Side-chain edits in a minibinder against an NlpE C-terminal OB domain-containing protein

This site mixes exposed aromatic rings with acidic and basic side chains, many on loops, so a binder must cover nonpolar surface without stranding charges away from water. The target is an NlpE C-terminal OB domain-containing protein from a Rhodobacterales bacterium. No binder here has been made or assayed; all structures and binding effects are computed.

Target sequence: MIKKLLVVSGLLLSGCSSLDQNPTRMTGAYVFGHEVRSFHPCGSSKAYWAVLPEAEAKRLNNLSLKKAQRTGKPYQPVFVDLTGHLRPSENEQGFAADYDAVLMVATVHAAQNAIPAGCVVSTGN

Starting 66-residue binder: QVSFPAAPPRRLEAIEAPPRDLTVEFEPGEDGPSFRAKTPEGEPVIVFAFPDGDRVKLYIYRLRRN

A model of the two together, with the target as the first chain:
Amino acid sequence: MIKKLLVVSGLLLSGCSSLDQNPTRMTGAYVFGHEVRSFHPCGSSKAYWAVLPEAEAKRLNNLSLKKAQRTGKPYQPVFVDLTGHLRPSENEQGFAADYDAVLMVATVHAAQNAIPAGCVVSTGN
Amino acid sequence: QVSFPAAPPRRLEAIEAPPRDLTVEFEPGEDGPSFRAKTPEGEPVIVFAFPDGDRVKLYIYRLRRN
Repeated sequence: MIKKLLVVSGLLLSGCSSLDQNPTRMTGAYVFGHEVRSFHPCGSSKAYWAVLPEAEAKRLNNLSLKKAQRTGKPYQPVFVDLTGHLRPSENEQGFAADYDAVLMVATVHAAQNAIPAGCVVSTGN
Repeated sequence: QVSFPAAPPRRLEAIEAPPRDLTVEFEPGEDGPSFRAKTPEGEPVIVFAFPDGDRVKLYIYRLRRN
């Protein structure tokens, strides 16, 4: 419980004993629109603010926006398979600070409009 | 087959615009068929406008109040 321990850092680690922040492969839903650039991992209630390399951002944003235009519904998710790592969101400005973490995307392996039936993601807030 | 619902994004909530009291200040956004606007009380909102036959369907969002 991070909030409970405000004393010196403790011991342990809050530090990270996580391995070397190696990028992790994830699948989930990506959404783009005004004030939104989010990734929602399959099978999780988490939502991350996504930071992507420029070329991948342009491609995924276009997929999300075109899906919204085609369906007539805002904020439409597209399915992505990516590798990236998480960093804390608490130091971010704007809407990113309200997410569970910031996902720093290294590679987008695949993207498609349809979300597979086995990929259950959280709805907004 | 499962799709992500069109639920409001985090920190935004959908609202129904008053029929004739919404004052829209159009400034093109980067997000296709959407733009920023203000309510008559001056509250910033995001508006999506989609063609729907001979009509237009609107979705309006504002910052969620805490």

Each trial edits the template, the best design so far, and edits carry forward only where stated. Residues belong to the binder unless marked as the target's.

In trial 1, with D31N+I46V+F48D, predicted binding suffers. In the template, loop residue D31 hydrogen-bonds to target H34, strand residue I46 touches that histidine, and nearby F48 covers target P74 and Y75. The variant cannot be placed reliably, but aspartate plausibly suits those rings poorly.

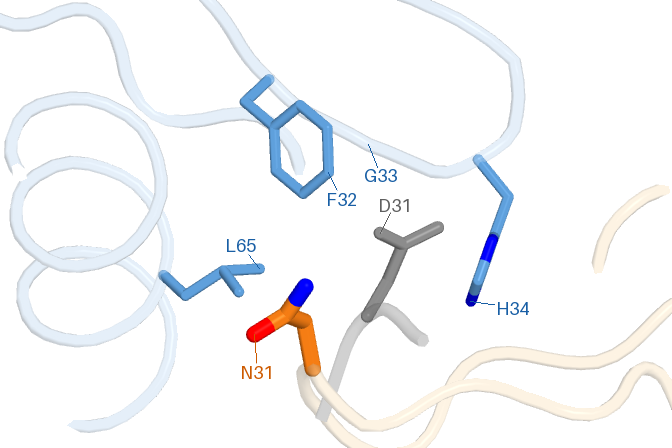
D31N near target H34 and L65, with the old side chain gray, the new one orange and target residues blue. In every panel, a dashed line is a polar contact in that particular model; the description keeps to bonds found in a majority of the models.

In trial 2, F4I+F50H reduces predicted binding. Loop residue F4 lies against target V31, P77, V121 and S122, while strand residue F50 spans target A68, Q69 and G72 through P74. No dependable model emerges to show which replacement matters.

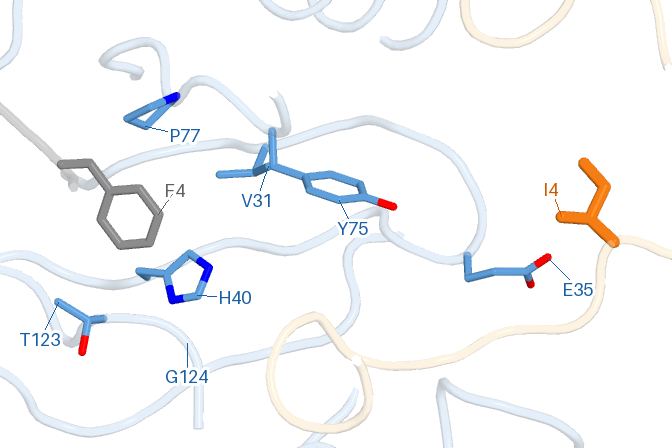
F4I, overlaid on the template pose, near target V31 and P77.

In trial 3, computed binding with S34K+Y59P worsens. Loop residue S34 hydrogen-bonds to target H34, and Y59 to the backbone of target G72. The new arrangement is uncertain, but both hydroxyls are gone, and proline may distort the strand carrying position 59.

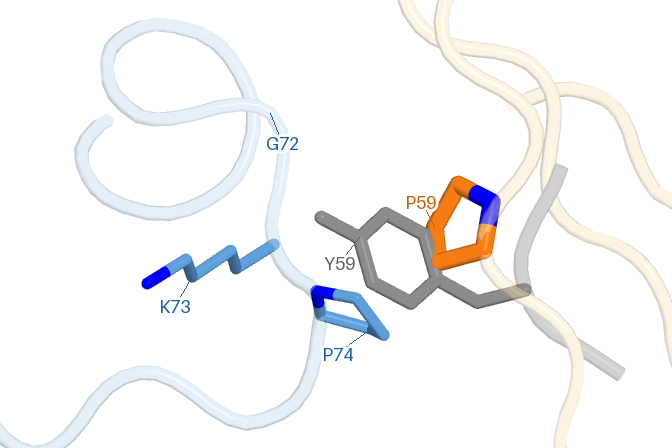
Y59P beside target G72, K73 and P74.

Should the binder carry R10N+E25P+F48D, as in trial 4, its affinity is expected to fall. Loop residue R10 forms a salt bridge with target D100, whereas E25 has no lasting partner. Although the variant's placement is unresolved, asparagine cannot supply that charge, and the F48 ring is again removed.

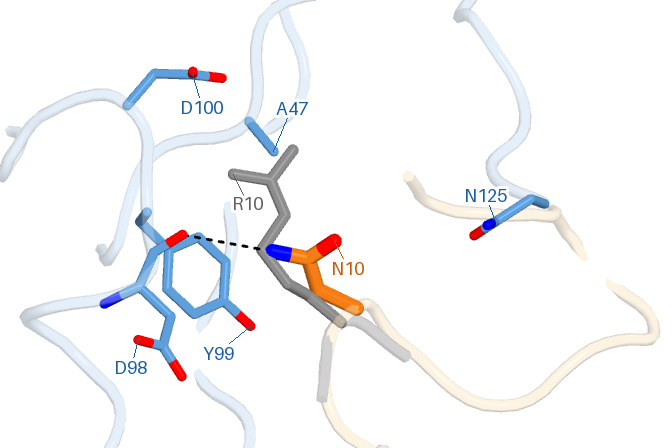
R10N near target D98, Y99 and D100.

Following F4V+I46F in trial 5, the modelled complex is about equally stable. The binder shifts: V4 touches target V121 and T123, and F46 reaches target E35 as well as H34. A6 and P8 gain contact with target Y75, perhaps offsetting the lost R10 salt bridge and S34 hydrogen bond. The template stays.

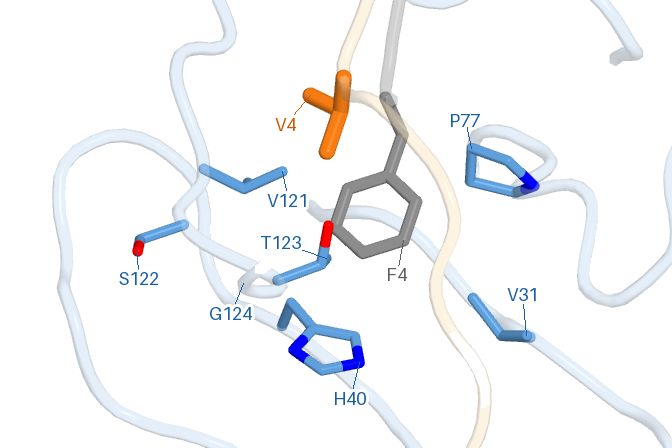
F4V near target V31, V121 and T123.

In the F50E+Y61R+R64I variant of trial 6, the predicted interaction is weakened. Strand residue Y61, like F50, rests on target P74, while R64 only grazes target N125. No credible pose results; placing charges where aromatic rings cover a proline may be responsible.

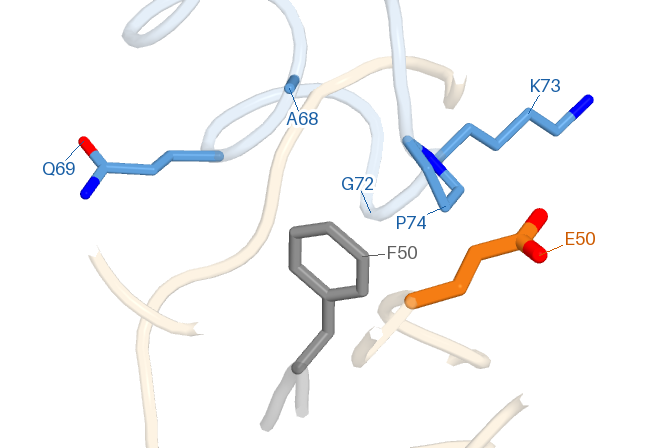
F50E, overlaid on the template pose, near target A68, Q69 and P74.

In trial 7, with A7M+G32Y+F50Q, predicted binding improves. Loop residues A7 and G32 hardly reach the target. In a shifted pose, M7 nestles among target A29, V31, H40 and P77 and forms a backbone-to-backbone hydrogen bond with target Y75, while Y32 meets target F32, H34 and L65. Q50 retains only target G72. The added nonpolar contact probably outweighs that loss, though no edit is isolated. This variant becomes the template.

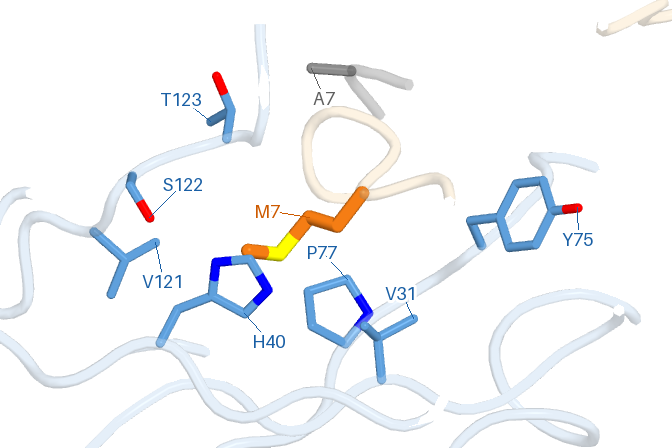
A7M near target V31, H40 and P77, with the earlier binder overlaid on the new pose.

In trial 8, Q1L+E27T greatly boosts predicted binding. Where N-terminal Q1 touches target R70, L1 lies against target K67, R70, T71 and N113, plausibly using the hydrocarbon parts of these polar side chains. Position 27 has no persistent contact before or after, although an indirect contribution is possible. E30 also gains a hydrogen bond to target H34. Both edits enter the template.

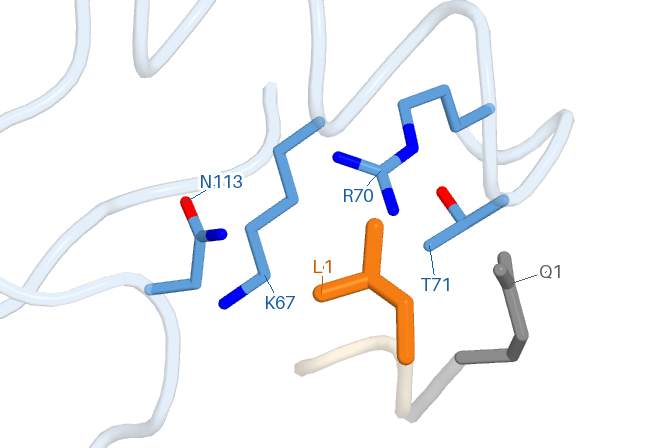
Q1L among target K67, R70, T71 and N113.

In trial 9, computed binding with F48R+R64Y worsens sharply. In the template, F48 covers target P74 and Y75, and loop residue R64 touches target N125. The variant finds no convincing placement, suggesting that positive charge suits position 48 no better than negative.

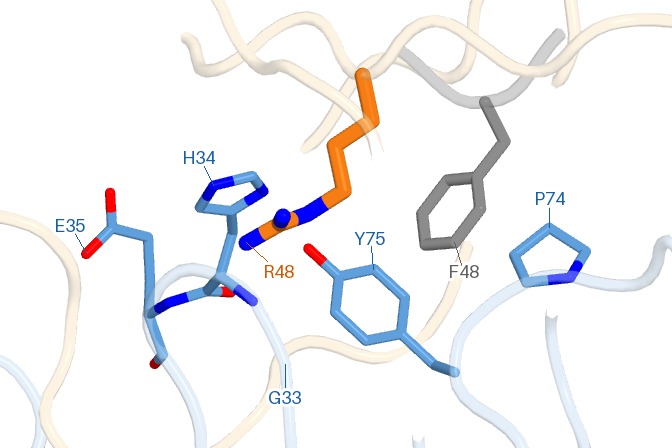
F48R, overlaid on the template pose, near target P74 and Y75.

Should the binder carry L1K+F48K+Y59E, as in trial 10, its affinity is expected to fall steeply. Its contacts cannot be assigned. Lysine may be repelled by target K67 and R70, which L1 touches, and the other edits replace rings on target P74 with charges.

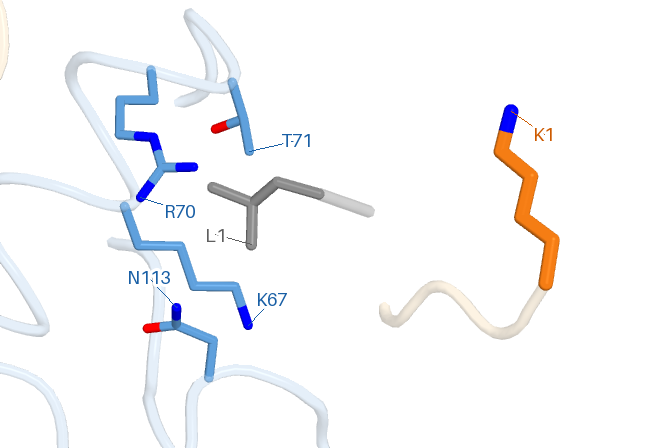
L1K, overlaid on the template pose, near target K67 and R70.

Following M7P+P33G+F48E in trial 11, the complex is predicted to be far less stable. Its geometry is uncertain, but proline lacks both methionine's reach and a backbone NH, potentially disturbing the pairing with target Y75. Glycine removes the loop proline lying against target L65 and Q69, and position 48 again becomes charged.

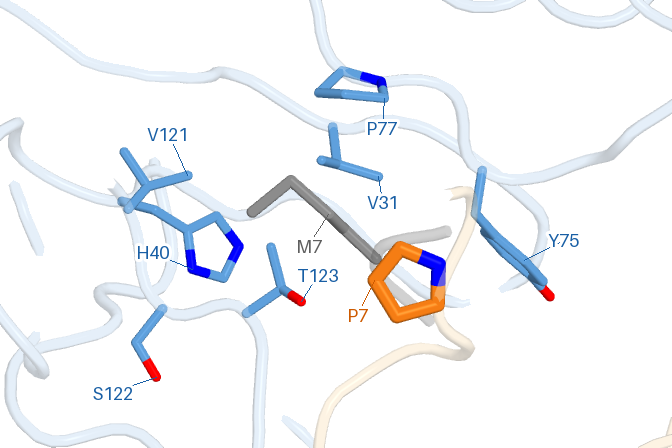
M7P near target V31, H40, Y75 and P77.

In the P8M+Q50H variant of trial 12, the modelled interaction is greatly weakened. Loop position 8 still touches target Y75, and position 50 target G72, so the local contacts do not explain the result. Elsewhere, R10 loses its backbone hydrogen bond to target Y99, possibly because the loop is less rigid without proline.

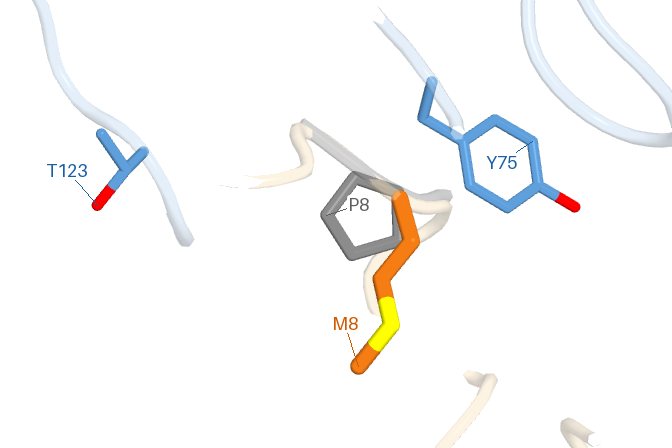
P8M beside target Y75 and T123.

In trial 13, with P18K+I60V, predicted binding improves. Neither loop position 18 nor strand position 60 consistently touches the target, before or after. P33 gains contact with target A68 and R64 leaves target N125, changes that offer no clear explanation. Both edits join the template.

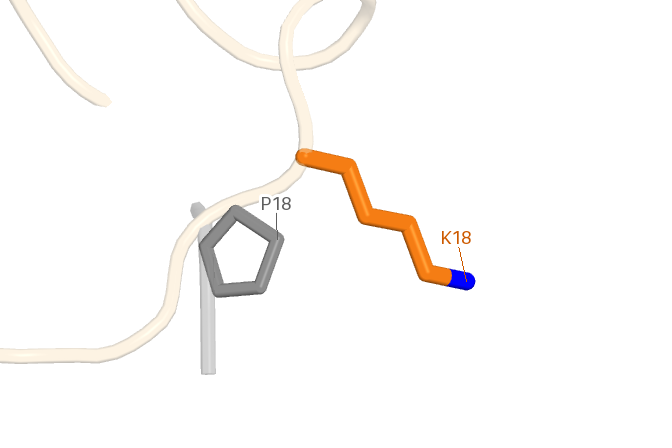
P18K, with no target residue close enough to draw.

In trial 14, P5Y+E30I strongly reduces predicted binding. Loop residue P5 only skims target Y75 through P77, while E30, in another loop, hydrogen-bonds to target H34. Isoleucine cannot make that bond and tyrosine may crowd its surroundings, but no reliable structure distinguishes these possibilities.

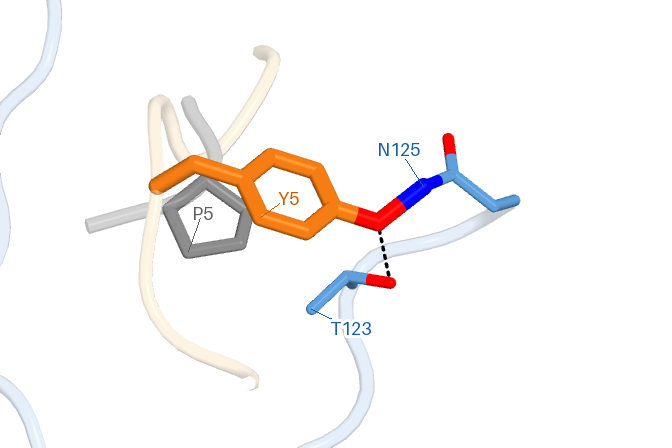
P5Y near target T123 and N125.

In trial 15, computed binding with S3I+Y61V worsens markedly. Loop residue S3 sits against target T71 and K73, and Y61 against target P74 and Y75. The variant's pose is undetermined; valine may be too short to cover those rings.

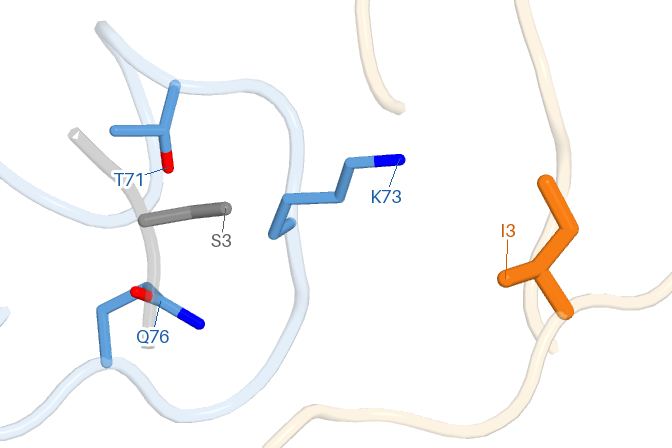
S3I, overlaid on the template pose, near target T71, K73 and Q76.

Should the binder carry S3V+E30Q, as in trial 16, its affinity is expected to hold roughly steady. V3 keeps serine's contacts with target T71 and K73, while Q30 lets go of target H34. The E30 hydrogen bond thus seems dispensable and a branched residue acceptable at position 3, tentatively implicating P5Y and Y61V in the preceding trials. The template is unchanged.

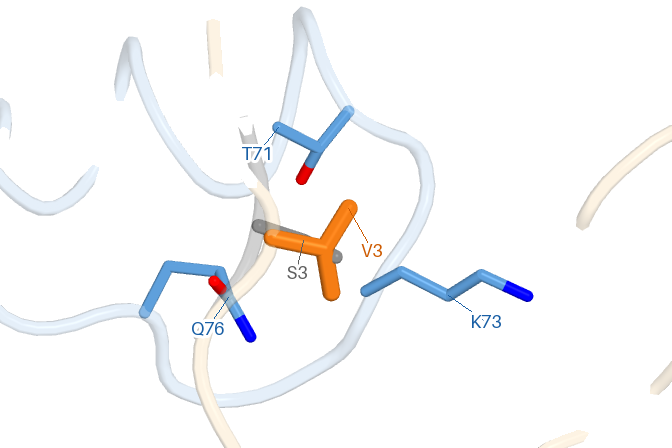
S3V beside target T71, K73 and Q76.

Following A6L+R11F+Y59F in trial 17, the complex is predicted to be much less stable. In the template, A6 touches target P74, and loop residue R11 forms a salt bridge with target D98 and hydrogen-bonds to the target G94 backbone. Y59 hydrogen-bonds to target K73. No trustworthy pose emerges, but phenylalanine side chains can supply none of these polar interactions.

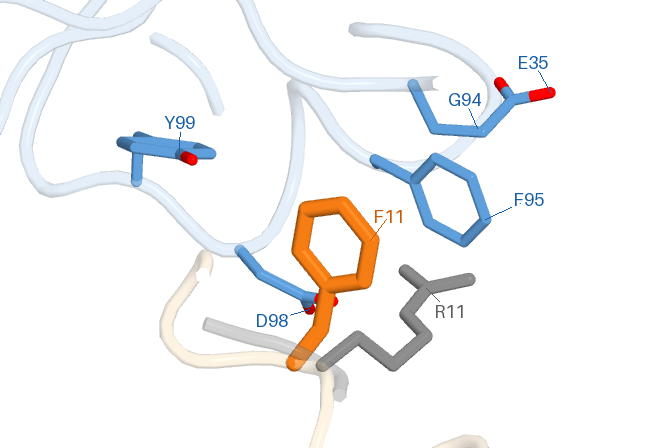
R11F near target G94, F95 and D98.

In the L1K+R11Y variant of trial 18, the computed interaction is severely weakened. K1 loses leucine's hold on the target helix. Y11 touches target F95, D98 and Y99 and hydrogen-bonds to the target E35 backbone, but forfeits the salt bridge. Either loss could account for the decline.

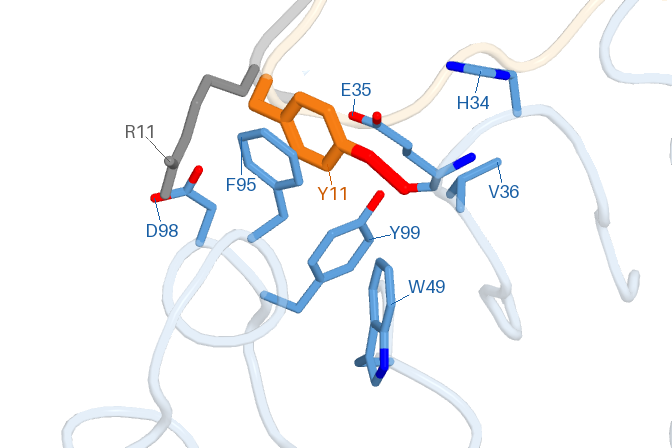
R11Y among target E35, F95, D98 and Y99.

In trial 19, with P33W+L63I, predicted binding suffers greatly. P33 fits against target L65, A68 and Q69, whereas W33 makes no sustained contact, and neighbouring Y32 loses target F32. Strand position 63, previously unengaged, merely brushes target F95. Proline's compact ring probably helps shape the loop at position 33.

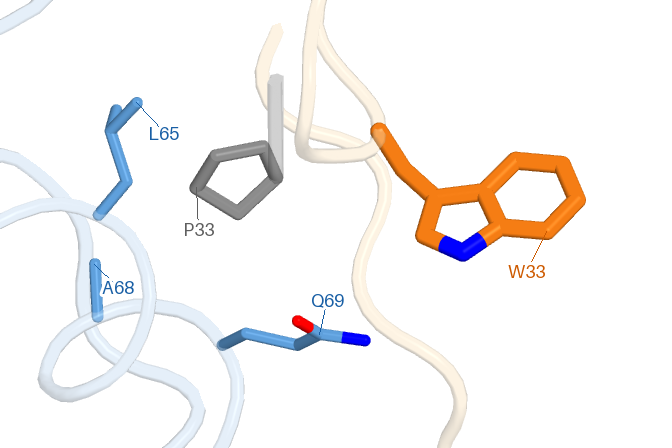
P33W near target L65, A68 and Q69.

The best design overall comes from trial 13, carries Q1L+A7M+P18K+E27T+G32Y+F50Q+I60V, and is predicted to bind far better than the starting binder.

Final sequence: LVSFPAMPPRRLEAIEAKPRDLTVEFTPGEDYPSFRAKTPEGEPVIVFAQPDGDRVKLYVYRLRRN

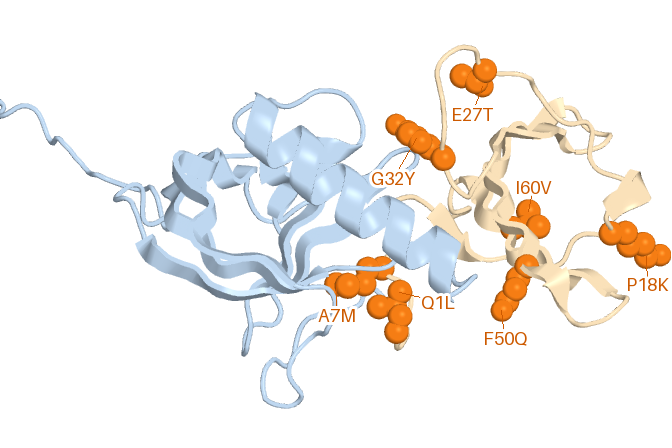
The final complex, with the target pale blue, the binder pale orange and side chains that differ from the start as orange spheres.

The predictions favor leucine at position 1 against the target helix, methionine at 7 among target V31, H40 and P77, and tyrosine at 32 followed by proline at 33 near target L65. They favor keeping aromatic F48, Y59 and Y61 around target P74, and arginines at 10 and 11 opposite target D100 and D98. Because every trial combines edits, these assignments remain inferences. Positions 3, 4, 30 and 46 tolerate some substitutions, and position 50 accepts glutamine. The predictions disfavor charge at 48, lysine at 1, histidine at 50, loss of either arginine, and replacement of the prolines at 5, 8 and 33.